Scientist: The target is 26S proteasome non-ATPase regulatory subunit 4 from Meloidogyne. The site spans helices, a short strand and loops, mixing acidic side chains with hydrophobic patches.

The target sequence is: MSQESTMICIDNSEWMRNGDLPPTRFNCQQEAVRALVHYKLRSNPENAVGLISLANRVEVLNSLLTDDRKLMVRLHSLEINGSTKIFPGVKTAYLALKHRKIRTHKMRIIVFVGSPLDQLLTEKEEFLKFAKKLKKEKVNADFVLFGEAMAENNQIVSDFINILNGPDGQGSHLLVVLTGDIKLYDAILRSPICDGGGNIGAGVDFGINEEDDPELAMALRISLEEQRIRQQGEGDNA

The starting design, a 78-residue minibinder, is: SYKEALRELIKEVEEFLEHVKKKKERVIKEEDKKIEKYKNYPNIKNIAKQEKEYRVGRLEAIIKHLEEVLERTKKLLQ

Predicted structure:
Amino acid sequence: MSQESTMICIDNSEWMRNGDLPPTRFNCQQEAVRALVHYKLRSNPENAVGLISLANRVEVLNSLLTDDRKLMVRLHSLEINGSTKIFPGVKTAYLALKHRKIRTHKMRIIVFVGSPLDQLLTEKEEFLKFAKKLKKEKVNADFVLFGEAMAENNQIVSDFINILNGPDGQGSHLLVVLTGDIKLYDAILRSPICDGGGNIGAGVDFGINEEDDPELAMALRISLEEQRIRQQGEGDNA
Amino acid sequence: SYKEALRELIKEVEEFLEHVKKKKERVIKEEDKKIEKYKNYPNIKNIAKQEKEYRVGRLEAIIKHLEEVLERTKKLLQ
């Protein structure tokens, strides 16, 4: 409903070659980013999305755009190279949002991380202080941690999100994708990042289909059949 | 006939409701195994608990909806 500008930070580090999310972490992330871009642009056609790569040198791949085709070209041409620079990436995303053309847009950063958080720990105090700045500037941030997660390291991200939300806020999210039963894009589309999947109701398919949620599909069919029978009963009595 | 359609709907809803309740029990089992797997990683364990609540909550919403359909439809037969 609200118009939003979102900068998506993509982990293109060497860790993305890992096949623990088949075929690789990188392929799964690309699918997830594609699904997320489509979700954002379909939710409101005035939404804008930009892309940042995190590895080796933080690079703005696209400024905020409303056209997914240019975003998809850059996403699919992105190469794996080096190690992630998460905090510089978040700062760069924030600056891109501050300079957005449409100043009435809400601001959101979404950070994909499938690599160790070691660099972030060396800057922990500054990183957590930056959460306070983002809160003051009314910027929401989501982190999607995927693949084999570093248990000790993800606390810093959890702390960041808690500071950003404060005691009463719930606008920023941490998602950790546990390997196994669900694709990365499905986890994101069903998460609070995408409104818990509530907008993926009857007749709307953002990567959810009957194979992924057959109980919802059947419940919708039953609801339609109930309506049909009631209309027949009302017509017969008229 | 209208009443025959209502009876068929009731039967379909009752059978499907049982299916969804069994699915919910299986999901709880699956998610509890994940929570136990990560018992020594508090942040991951908490996120796994949130995922369980989310998946179970969706099935519970479907169950509630089907129970309402069933109640409404049975009233129409009375």
């Amino acid at each position: 409903m609200s118009q939003e500008s979102t900068m998506i930070c993509i982990d293109n580090s060497e860790w993305m070659r890992n096949g623990d999310l088949p075929p690789t972490r990188f392929n799964c992330q690309q699918e997830a980013v594609r699904a997320l871009v489509h979700y954002k642009l379909r939710s409101n056609p005035e939404n804008a999305v930009g892309l940042i790569s995190l590895a080796n040198r933080v690079e703005v791949l696209n400024s905020l755009l409303t056209d997914d085709r240019k975003l998809m070209v850059r996403l699919h041409s992105l190469e794996i190279n080096g190690s992630t620079k998460i905090f510089p990436g978040v700062k760069t995303a924030y600056l891109a949002l501050k300079h957005r053309k449409i100043r009435t847009h809400k601001m959101r950063i979404i950070v994909f991380v499938g690599s160790p958080l070691d660099q972030l720990l060396t800057e922990k105090e500054e990183f957590l202080k930056f959460a306070k700045k983002l809160k003051k500037e009314k910027v929401n941030a989501d982190f999607v941690l995927f693949g084999e997660a570093m248990a000790e390291n993800n606390q810093i991200v959890s702390d960041f999100i808690n500071i950003l939300n404060g005691p009463d806020g719930q606008g920023s999210h941490l998602l950790v994708v546990l390997t196994g039963d669900i694709k990365l894009y499905d986890a994101i589309l069903r998460s609070p990042i995408c409104d818990g999947g509530g907008n993926i109701g009857a007749g709307v398919d953002f990567g959810i289909n009957e194979e992924d949620d057959p109980e919802l599909a059947m419940a919708l069919r039953i609801s339609l059949e109930e309506q049909r029978i009631r209309q027949q009963g009302e017509g017969d009595n008229a | 006939s209208y009443k025959e359609a209502l009876r068929e709907l009731i039967k379909e809803v009752e059978e499907f409701l049982e299916h969804v309740k069994k699915k919910k029990e299986r999901v709880i089992k699956e998610e509890d195994k994940k929570i136990e797997k990560y018992k020594n990683y508090p942040n991951i364990k908490n996120i796994a608990k949130q995922e369980k609540e989310y998946r179970v909550g969706r099935l519970e919403a479907i169950i509630k909806h089907l129970e309402e359909v069933l109640e409404r439809t049975k009233k129409l037969l009375q």

Colleague: Every structure and outcome here reflects a prediction model's view of the interface, not a laboratory measurement. Each step alters the template, meaning the best design so far. Residues we number up to 78 are the binder's, and higher numbers are the target's.

Scientist: The starting design has no reliable placement, so its contacts are unknown. Do Y41K in the loop, with I44V and E51Q in helix 2, weaken or strengthen its grip?

Colleague: Neither; the predicted grip is essentially unchanged, and the template stays. Lys41 forms a salt bridge with target Glu152, Val44 rests on Ala151, and Gln51 hydrogen-bonds to the Leu178 backbone. These contacts don't explain the lack of gain.

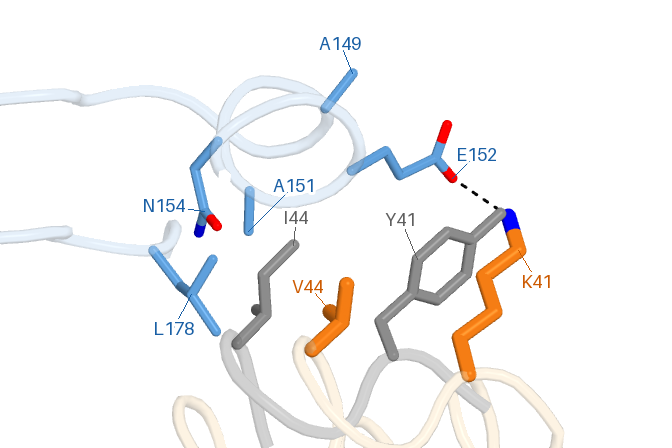
I44V and Y41K near target Ala151 and Glu152, with old side chains gray, new ones orange and target residues blue. Dashes in these pictures mark polar contacts in a single prediction; some don't hold up in repeat predictions, and the text doesn't count them.

Scientist: In which direction do E12P and Y38G in helix 1, with L66F and R72K in helix 2, push binding?

Colleague: Downward, in the prediction, and the binder still has no dependable position. Proline and glycine both tend to destabilize helices, which may contribute.

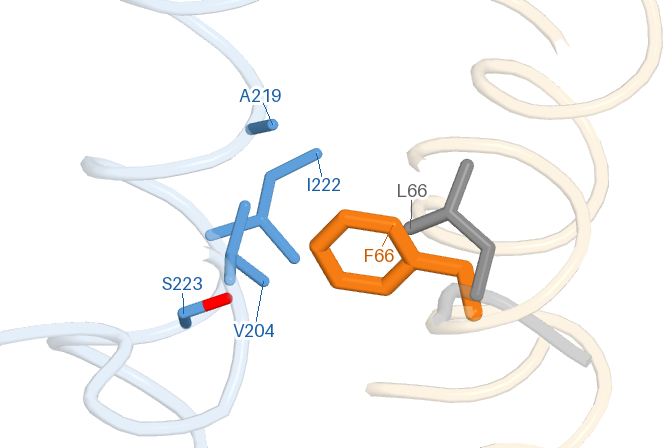
L66F near target Ala219 and Ile222, with the old binder laid onto the new pose.

Scientist: How does a variant with K34Q in helix 1 and E51Q, V69I and L76R in helix 2 compare with the template in affinity?

Colleague: It is predicted to outperform it, and becomes the template. Gln34 hydrogen-bonds to target Thr179, Gln51 lies against Leu178, and Ile69 meets Ile222 and Glu226. Arg76 pairs with Glu226, though it sits near the like-charged Arg230. Removing an acid and enlarging a hydrophobic side chain may suit this acidic, partly greasy surface, but no single change can take the credit.

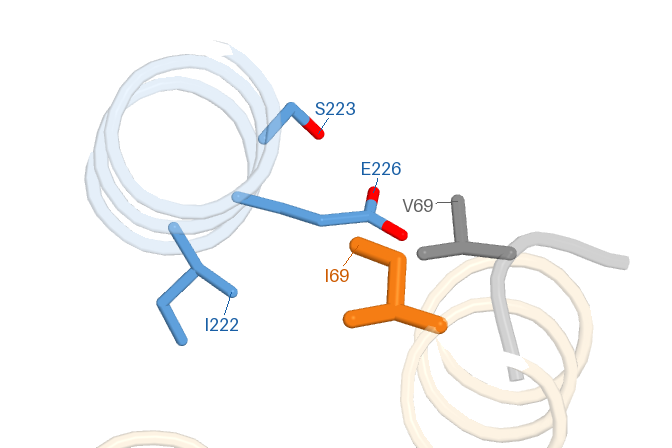
V69I beside target Ile222, Ser223 and Glu226.

Scientist: K23Y, Q34F, I69L and R76Y replace three of those newcomers, plus Lys23, which pairs with target Glu215. Is the grip weaker or stronger?

Colleague: Far weaker, as modelled, with no trustworthy placement. Exchanging salt bridges and a hydrogen bond for bulky rings is a plausible cause.

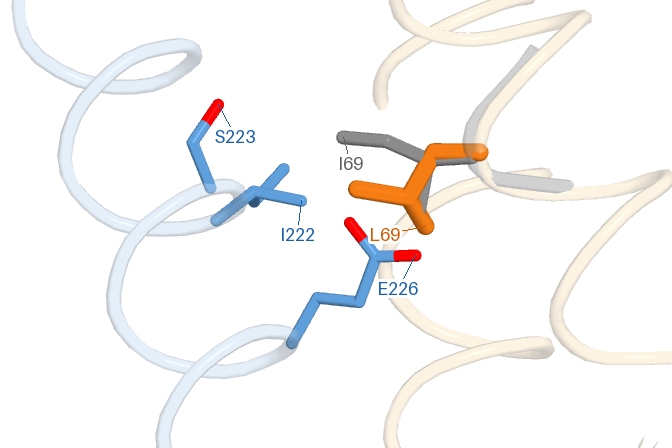
I69L near target Ile222 and Glu226, with the variant laid onto the earlier design's pose.

Scientist: Which way do K23P, Y38R, I44A and R76K move binding? Tyr38 and Ile44 touch target Met150, Ile44 also reaches Asn154, and the other two make salt bridges.

Colleague: Steeply downward, by prediction, leaving the contacts uncertain. Proline probably disturbs helix 1 while removing a charge partner for Glu215, and alanine offers less packing surface.

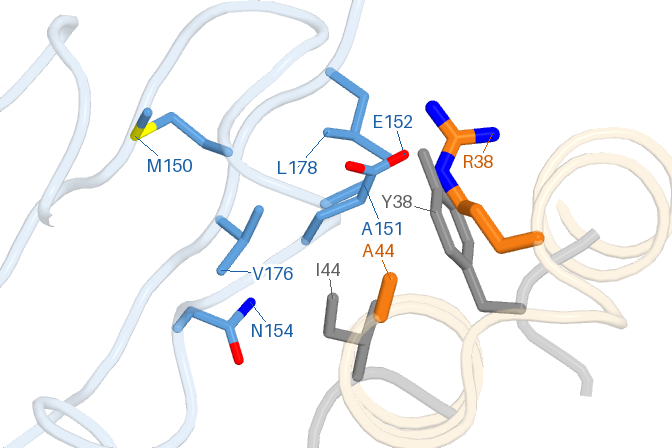
I44A and Y38R near target Met150, Asn154 and Leu178.

Scientist: How does affinity compare after L9M, I44H, R58H and T73K? Leu9 contacts target Glu225, Glu226 and Ile229, Ile44 sits on Met150, Arg58 pairs with Asp213, and Thr73 just grazes Glu226.

Colleague: Predicted affinity falls far short of the template's, and no clear pose emerges. Histidine, mostly uncharged yet polar, may be a poor substitute for either arginine or isoleucine.

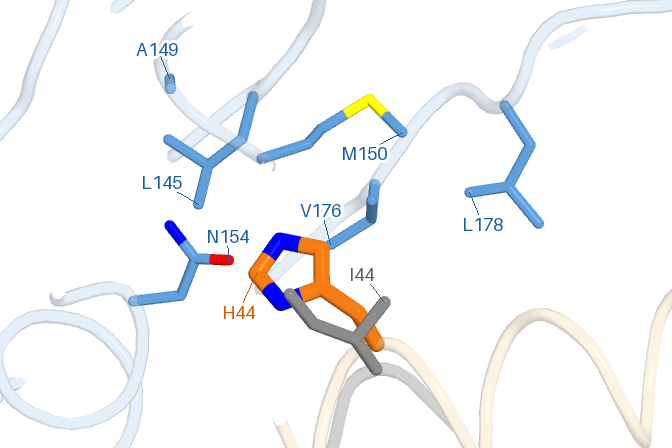
I44H near target Met150 and Asn154, with the variant laid onto the earlier design's pose.

Scientist: Do Y2N, Q34N, R58Y and I69L loosen or tighten the grip? Tyr2 covers target Ile229 and Gly233, while the others meet Thr179, Asp213 and Ile222, respectively.

Colleague: They loosen the computed grip greatly, and the binder can't be placed reliably. Asparagine lacks Tyr2's broad ring, and tyrosine lacks Arg58's charge; either could matter.

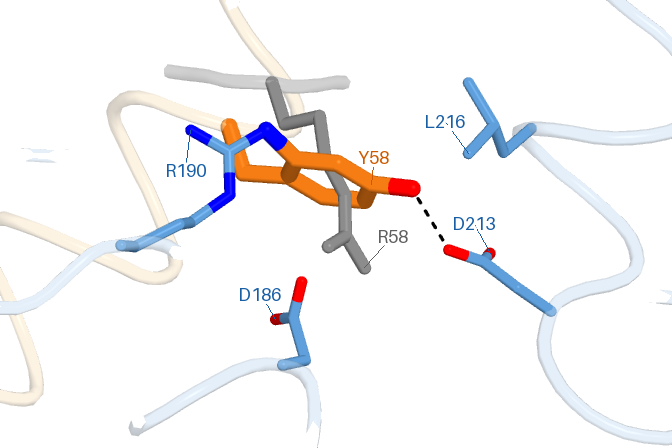
R58Y near target Asp186, Arg190 and Asp213.

Scientist: Where do Y38L, Y41F, R58M and L59F send binding? Tyr38 touches target Met150, Tyr41 hydrogen-bonds to the Ala151 backbone, Arg58 bridges to Asp213, and Leu59 leans on Glu215.

Colleague: Downward in the model, and the binder shifts. Leu38 meets Leu178, Phe41 lies on Ala151 and Glu152, Met58 touches Ile200 and Asp213, and Phe59 stays on Glu215. Gln51 gains a bond to the Val176 backbone, but the hydrogen bonds to Ala151 and Thr179 disappear, as do the salt bridges to Asp181 and Asp213. The new contacts apparently don't repay those polar losses.

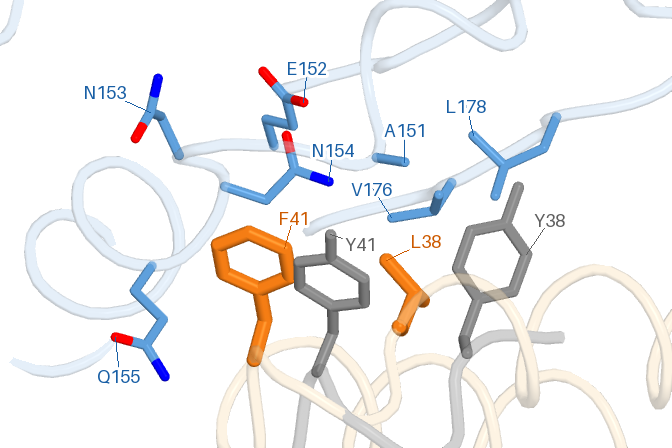
Y41F and Y38L near target Ala151, Glu152 and Leu178.

Scientist: How does the L9Y, K23Y and Q34N variant measure up? The old residues contact the target's Ile229 patch, Glu215 and Thr179, respectively.

Colleague: Its expected affinity is far below the template's, with no settled pose. Tyrosine may crowd position 9, and at 23 it cannot keep the salt bridge.

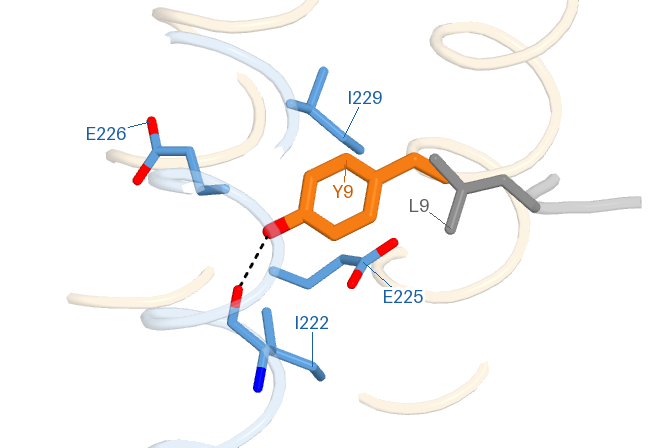
L9Y near target Glu225, Glu226 and Ile229.

Scientist: Do A5L, L9M, E12N and Q51W weaken or strengthen the hold? Ala5 and Leu9 share target Ile229, Glu12 sits near the like-charged Glu225, and Gln51 touches Leu178.

Colleague: They weaken the predicted hold, and the placement becomes uncertain. Extra bulk at 5 and 51 might outweigh any relief of repulsion at 12.

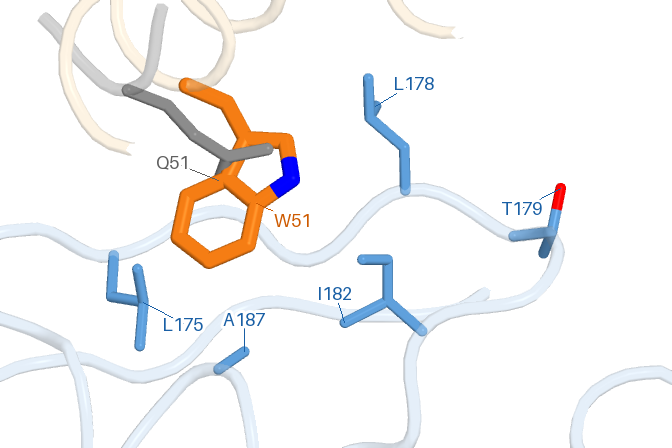
Q51W near target Leu178, Thr179 and Ile182.

Scientist: In which direction do Y2R, Q34K and I69V push binding? The present residues touch target Ile229, Thr179 and Ile222, respectively.

Colleague: Downward, as computed, without a dependable pose. Two changes restore starting residues, perhaps undoing part of the earlier gain, while the other puts a charge beside hydrophobic Ile229.

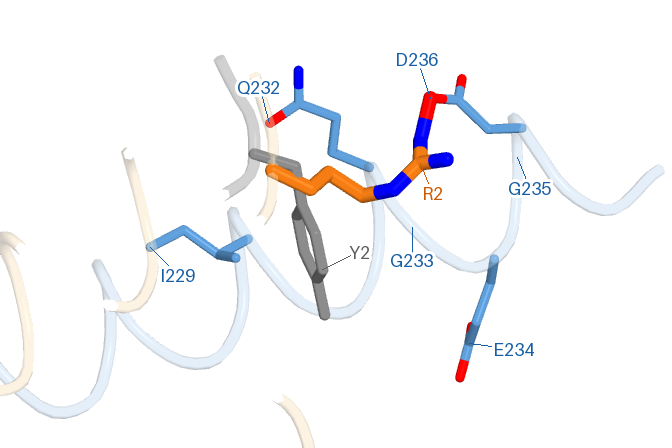
Y2R near target Ile229 and Gly233.

Scientist: How does a step with K24R, I44V, N46E and I47A compare with the template? Ile44 contacts target Met150 and Asn154, Ile47 contacts Val176, and Lys24 and Asn46 have no steady partner.

Colleague: It surpasses the template in predicted affinity and replaces it. Val44 sits on Ala151 and Leu178, Ala47 keeps Val176, and Arg24 and Glu46 make no lasting contact. Binder Asn43 and Tyr54 gain hydrogen bonds to Asn154 and Asp186, while Gln34 and Tyr41 lose theirs. Smaller side chains may let helix 2 settle differently, though no change is isolated.

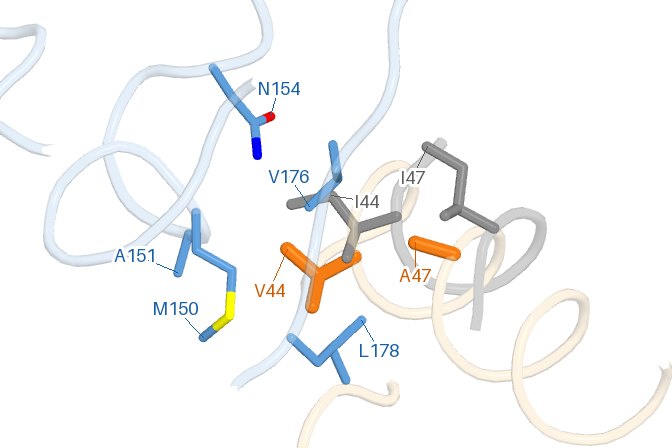
I44V and I47A near target Ala151, Val176 and Leu178.

Scientist: On this template, Glu12 pairs with target Arg221, Asn43 bonds to Asn154, and Gln51 touches Ile182. Do E12Y, N43G and Q51G weaken or strengthen the grip?

Colleague: They weaken it sharply in the prediction, and no reliable contacts remain. The two glycines remove side chains and probably make helix 2 less stable.

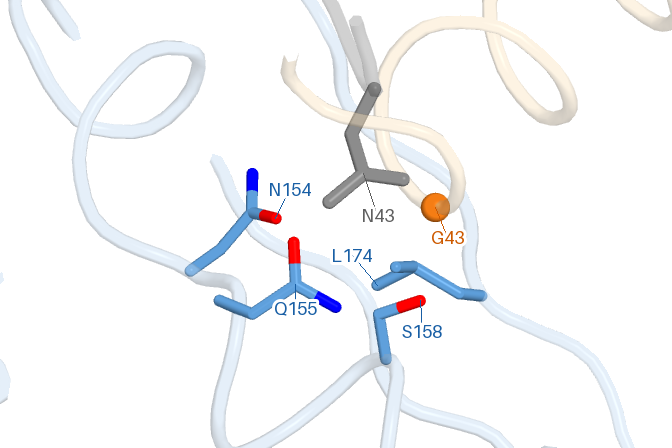
N43G near target Asn154, Gln155 and Ser158.

Scientist: Which way do Q51L, I69E and R72N take binding? Gln51 rests on target Ile182, Ile69 on Ile222 and Glu226, and Arg72 forms a salt bridge with Glu226.

Colleague: Far downward, as modelled, with the pose unresolved. Glutamate at 69 would face a hydrophobic residue and another acid, a likely mismatch with both.

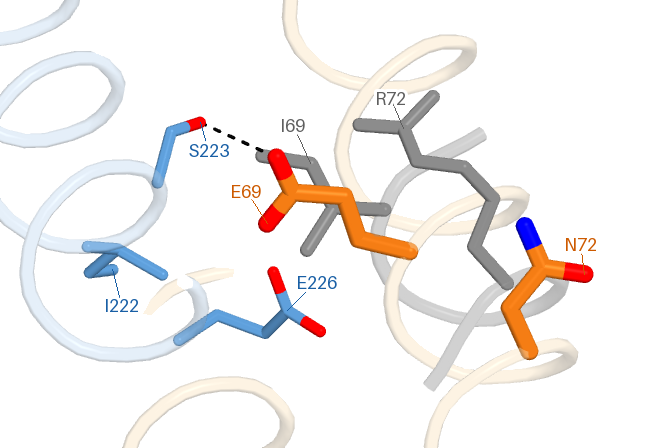
I69E and R72N near target Ile222, Ser223 and Glu226.

Scientist: How does affinity compare with A5V, Q51L, Y54W and R72N? Tyr54 lies against target Ile182 and Arg190 and hydrogen-bonds to Asp186; the others meet Ile229, Ile182 and Glu226.

Colleague: It is predicted to fall well below the template's, a large loss. Val5 keeps Ile229, but Trp54 moves to Ser191 and Pro192, and Leu51 and Asn72 have no steady partners. Tyr2 and Leu6 also leave Ile229, and Gln34 leaves Leu178. The larger ring, lacking tyrosine's hydroxyl, may help unseat the interface.

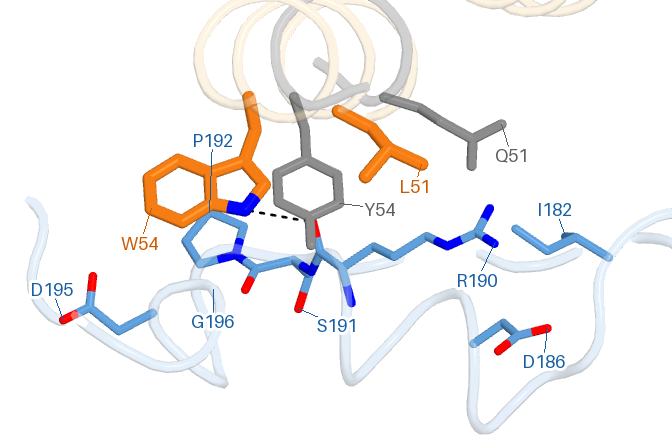
Y54W and Q51L near target Ile182, Asp186, Ser191 and Pro192.

Scientist: Do V44I, R58K and K75E loosen or tighten the grip? Val44 touches target Ala151 and Leu178, Arg58 pairs with Asp186 and Asp213, and Lys75 has no regular partner.

Colleague: Neither; the computed grip is about the same, so the template stays. Ile44 meets Asn154, Lys58 keeps the Asp213 bridge, Glu75 stays free, and Gln34 gains a bond to the Thr179 backbone. Preserving the chemistry at 44 and 58 probably makes these swaps tolerable.

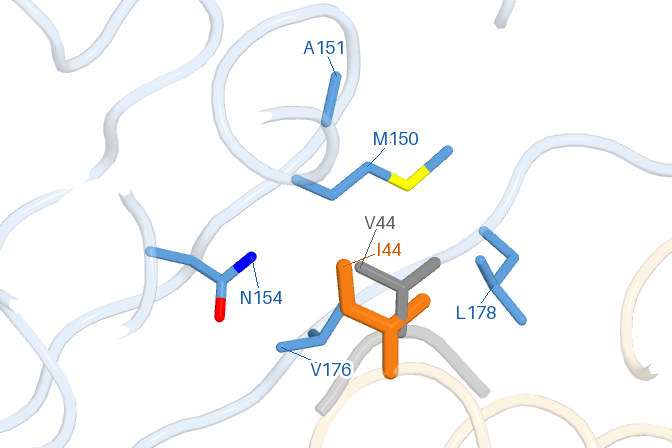
V44I near target Ala151, Asn154 and Leu178.

Scientist: Where do Y2N, Q34L, Y38H and V44K push binding? Tyr2 covers target Ile229, and the other three gather around Leu178.

Colleague: Strongly downward, by prediction, with no credible placement. Lysine would bring a charge into a hydrophobic cluster, and losing Tyr2's ring may add to the cost.

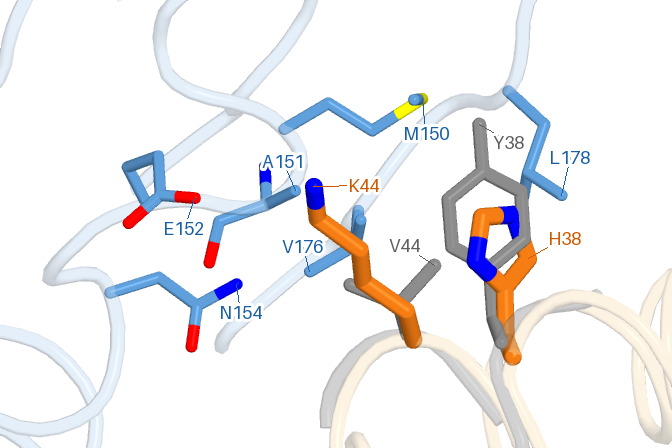
V44K and Y38H near target Ala151 and Leu178, with the variant laid onto the earlier design's pose.

Scientist: How does the E30K, R55Q and R72K variant compare with the template? Glu30 lies near the like-charged target Asp181, Arg55 pairs with that same acid, and Arg72 pairs with Glu226.

Colleague: It beats the template in predicted affinity and is carried forward. Gln55 hydrogen-bonds to the Asp181 backbone and touches Ile182, while Lys30 and Lys72 have no steady contacts. Lys23 gains a salt bridge to Asp181, Lys37 gains one to Glu148, and Gln34 bonds to the Thr179 backbone, although Asn43 loses Asn154. Relieving repulsion near Asp181 may help, and the old arginine bridges seem dispensable in this combination.

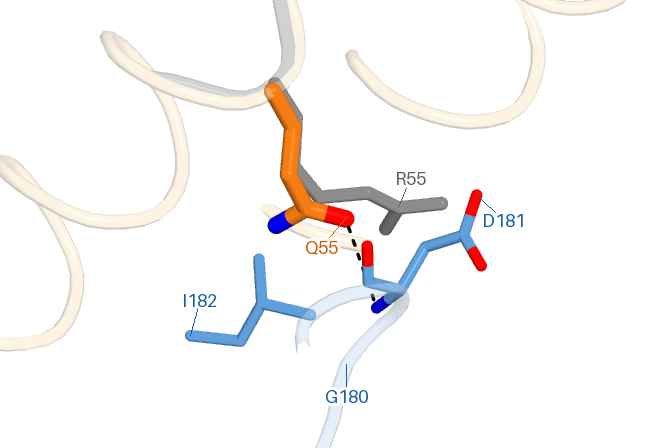
R55Q beside target Gly180, Asp181 and Ile182.

Scientist: Which design is best overall?

Colleague: That one, which carries K24R, E30K, K34Q, I44V, N46E, I47A, E51Q, R55Q, V69I, R72K and L76R. It is predicted to bind far better than the start, with moderate confidence in its interface.

Its sequence is: SYKEALRELIKEVEEFLEHVKKKRERVIKKEDKQIEKYKNYPNVKEAAKQQKEYQVGRLEAIIKHLEEILEKTKKRLQ

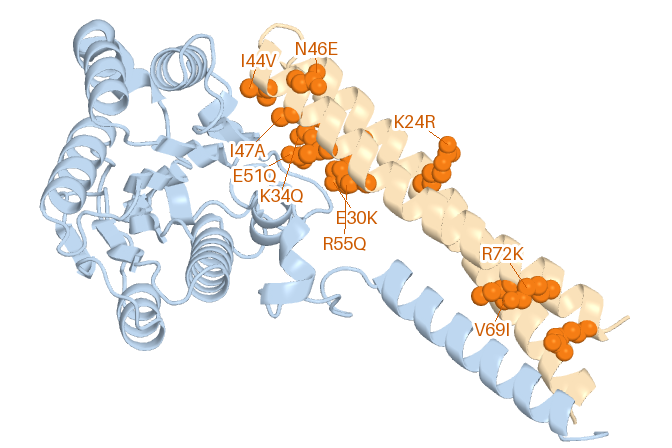
The whole final complex, with the target pale blue, the binder pale orange and side chains that differ from the start as orange spheres.

Scientist: What does this target want from a binder?

Colleague: The predictions favor hydrophobic packing along the target helix from Glu215 to Gly233. Binder Tyr2, Ala5, Leu6 and Leu9 surround Ile229, while Phe16, Leu66 and Ile69 cover Ile222. A second patch, target Ala151, Val176 and Leu178, takes Tyr38 and modest aliphatic side chains at 44 and 47.

Around these patches, they favor positive residues at 23, 37 and 58, facing target Asp181 and Glu215, Glu148, and Asp213, respectively. Glutamines at 34, 51 and 55 hydrogen-bond to the loop backbone from Leu178 to Asp181, and Tyr54 bonds to Asp186.

They disfavor proline or glycine within the helices, charges at 44 or 69, loss of the positive charge at 23 or 58, and larger rings at 9, 51 or 54. Because every step combines changes, each preference for a single position remains an inference.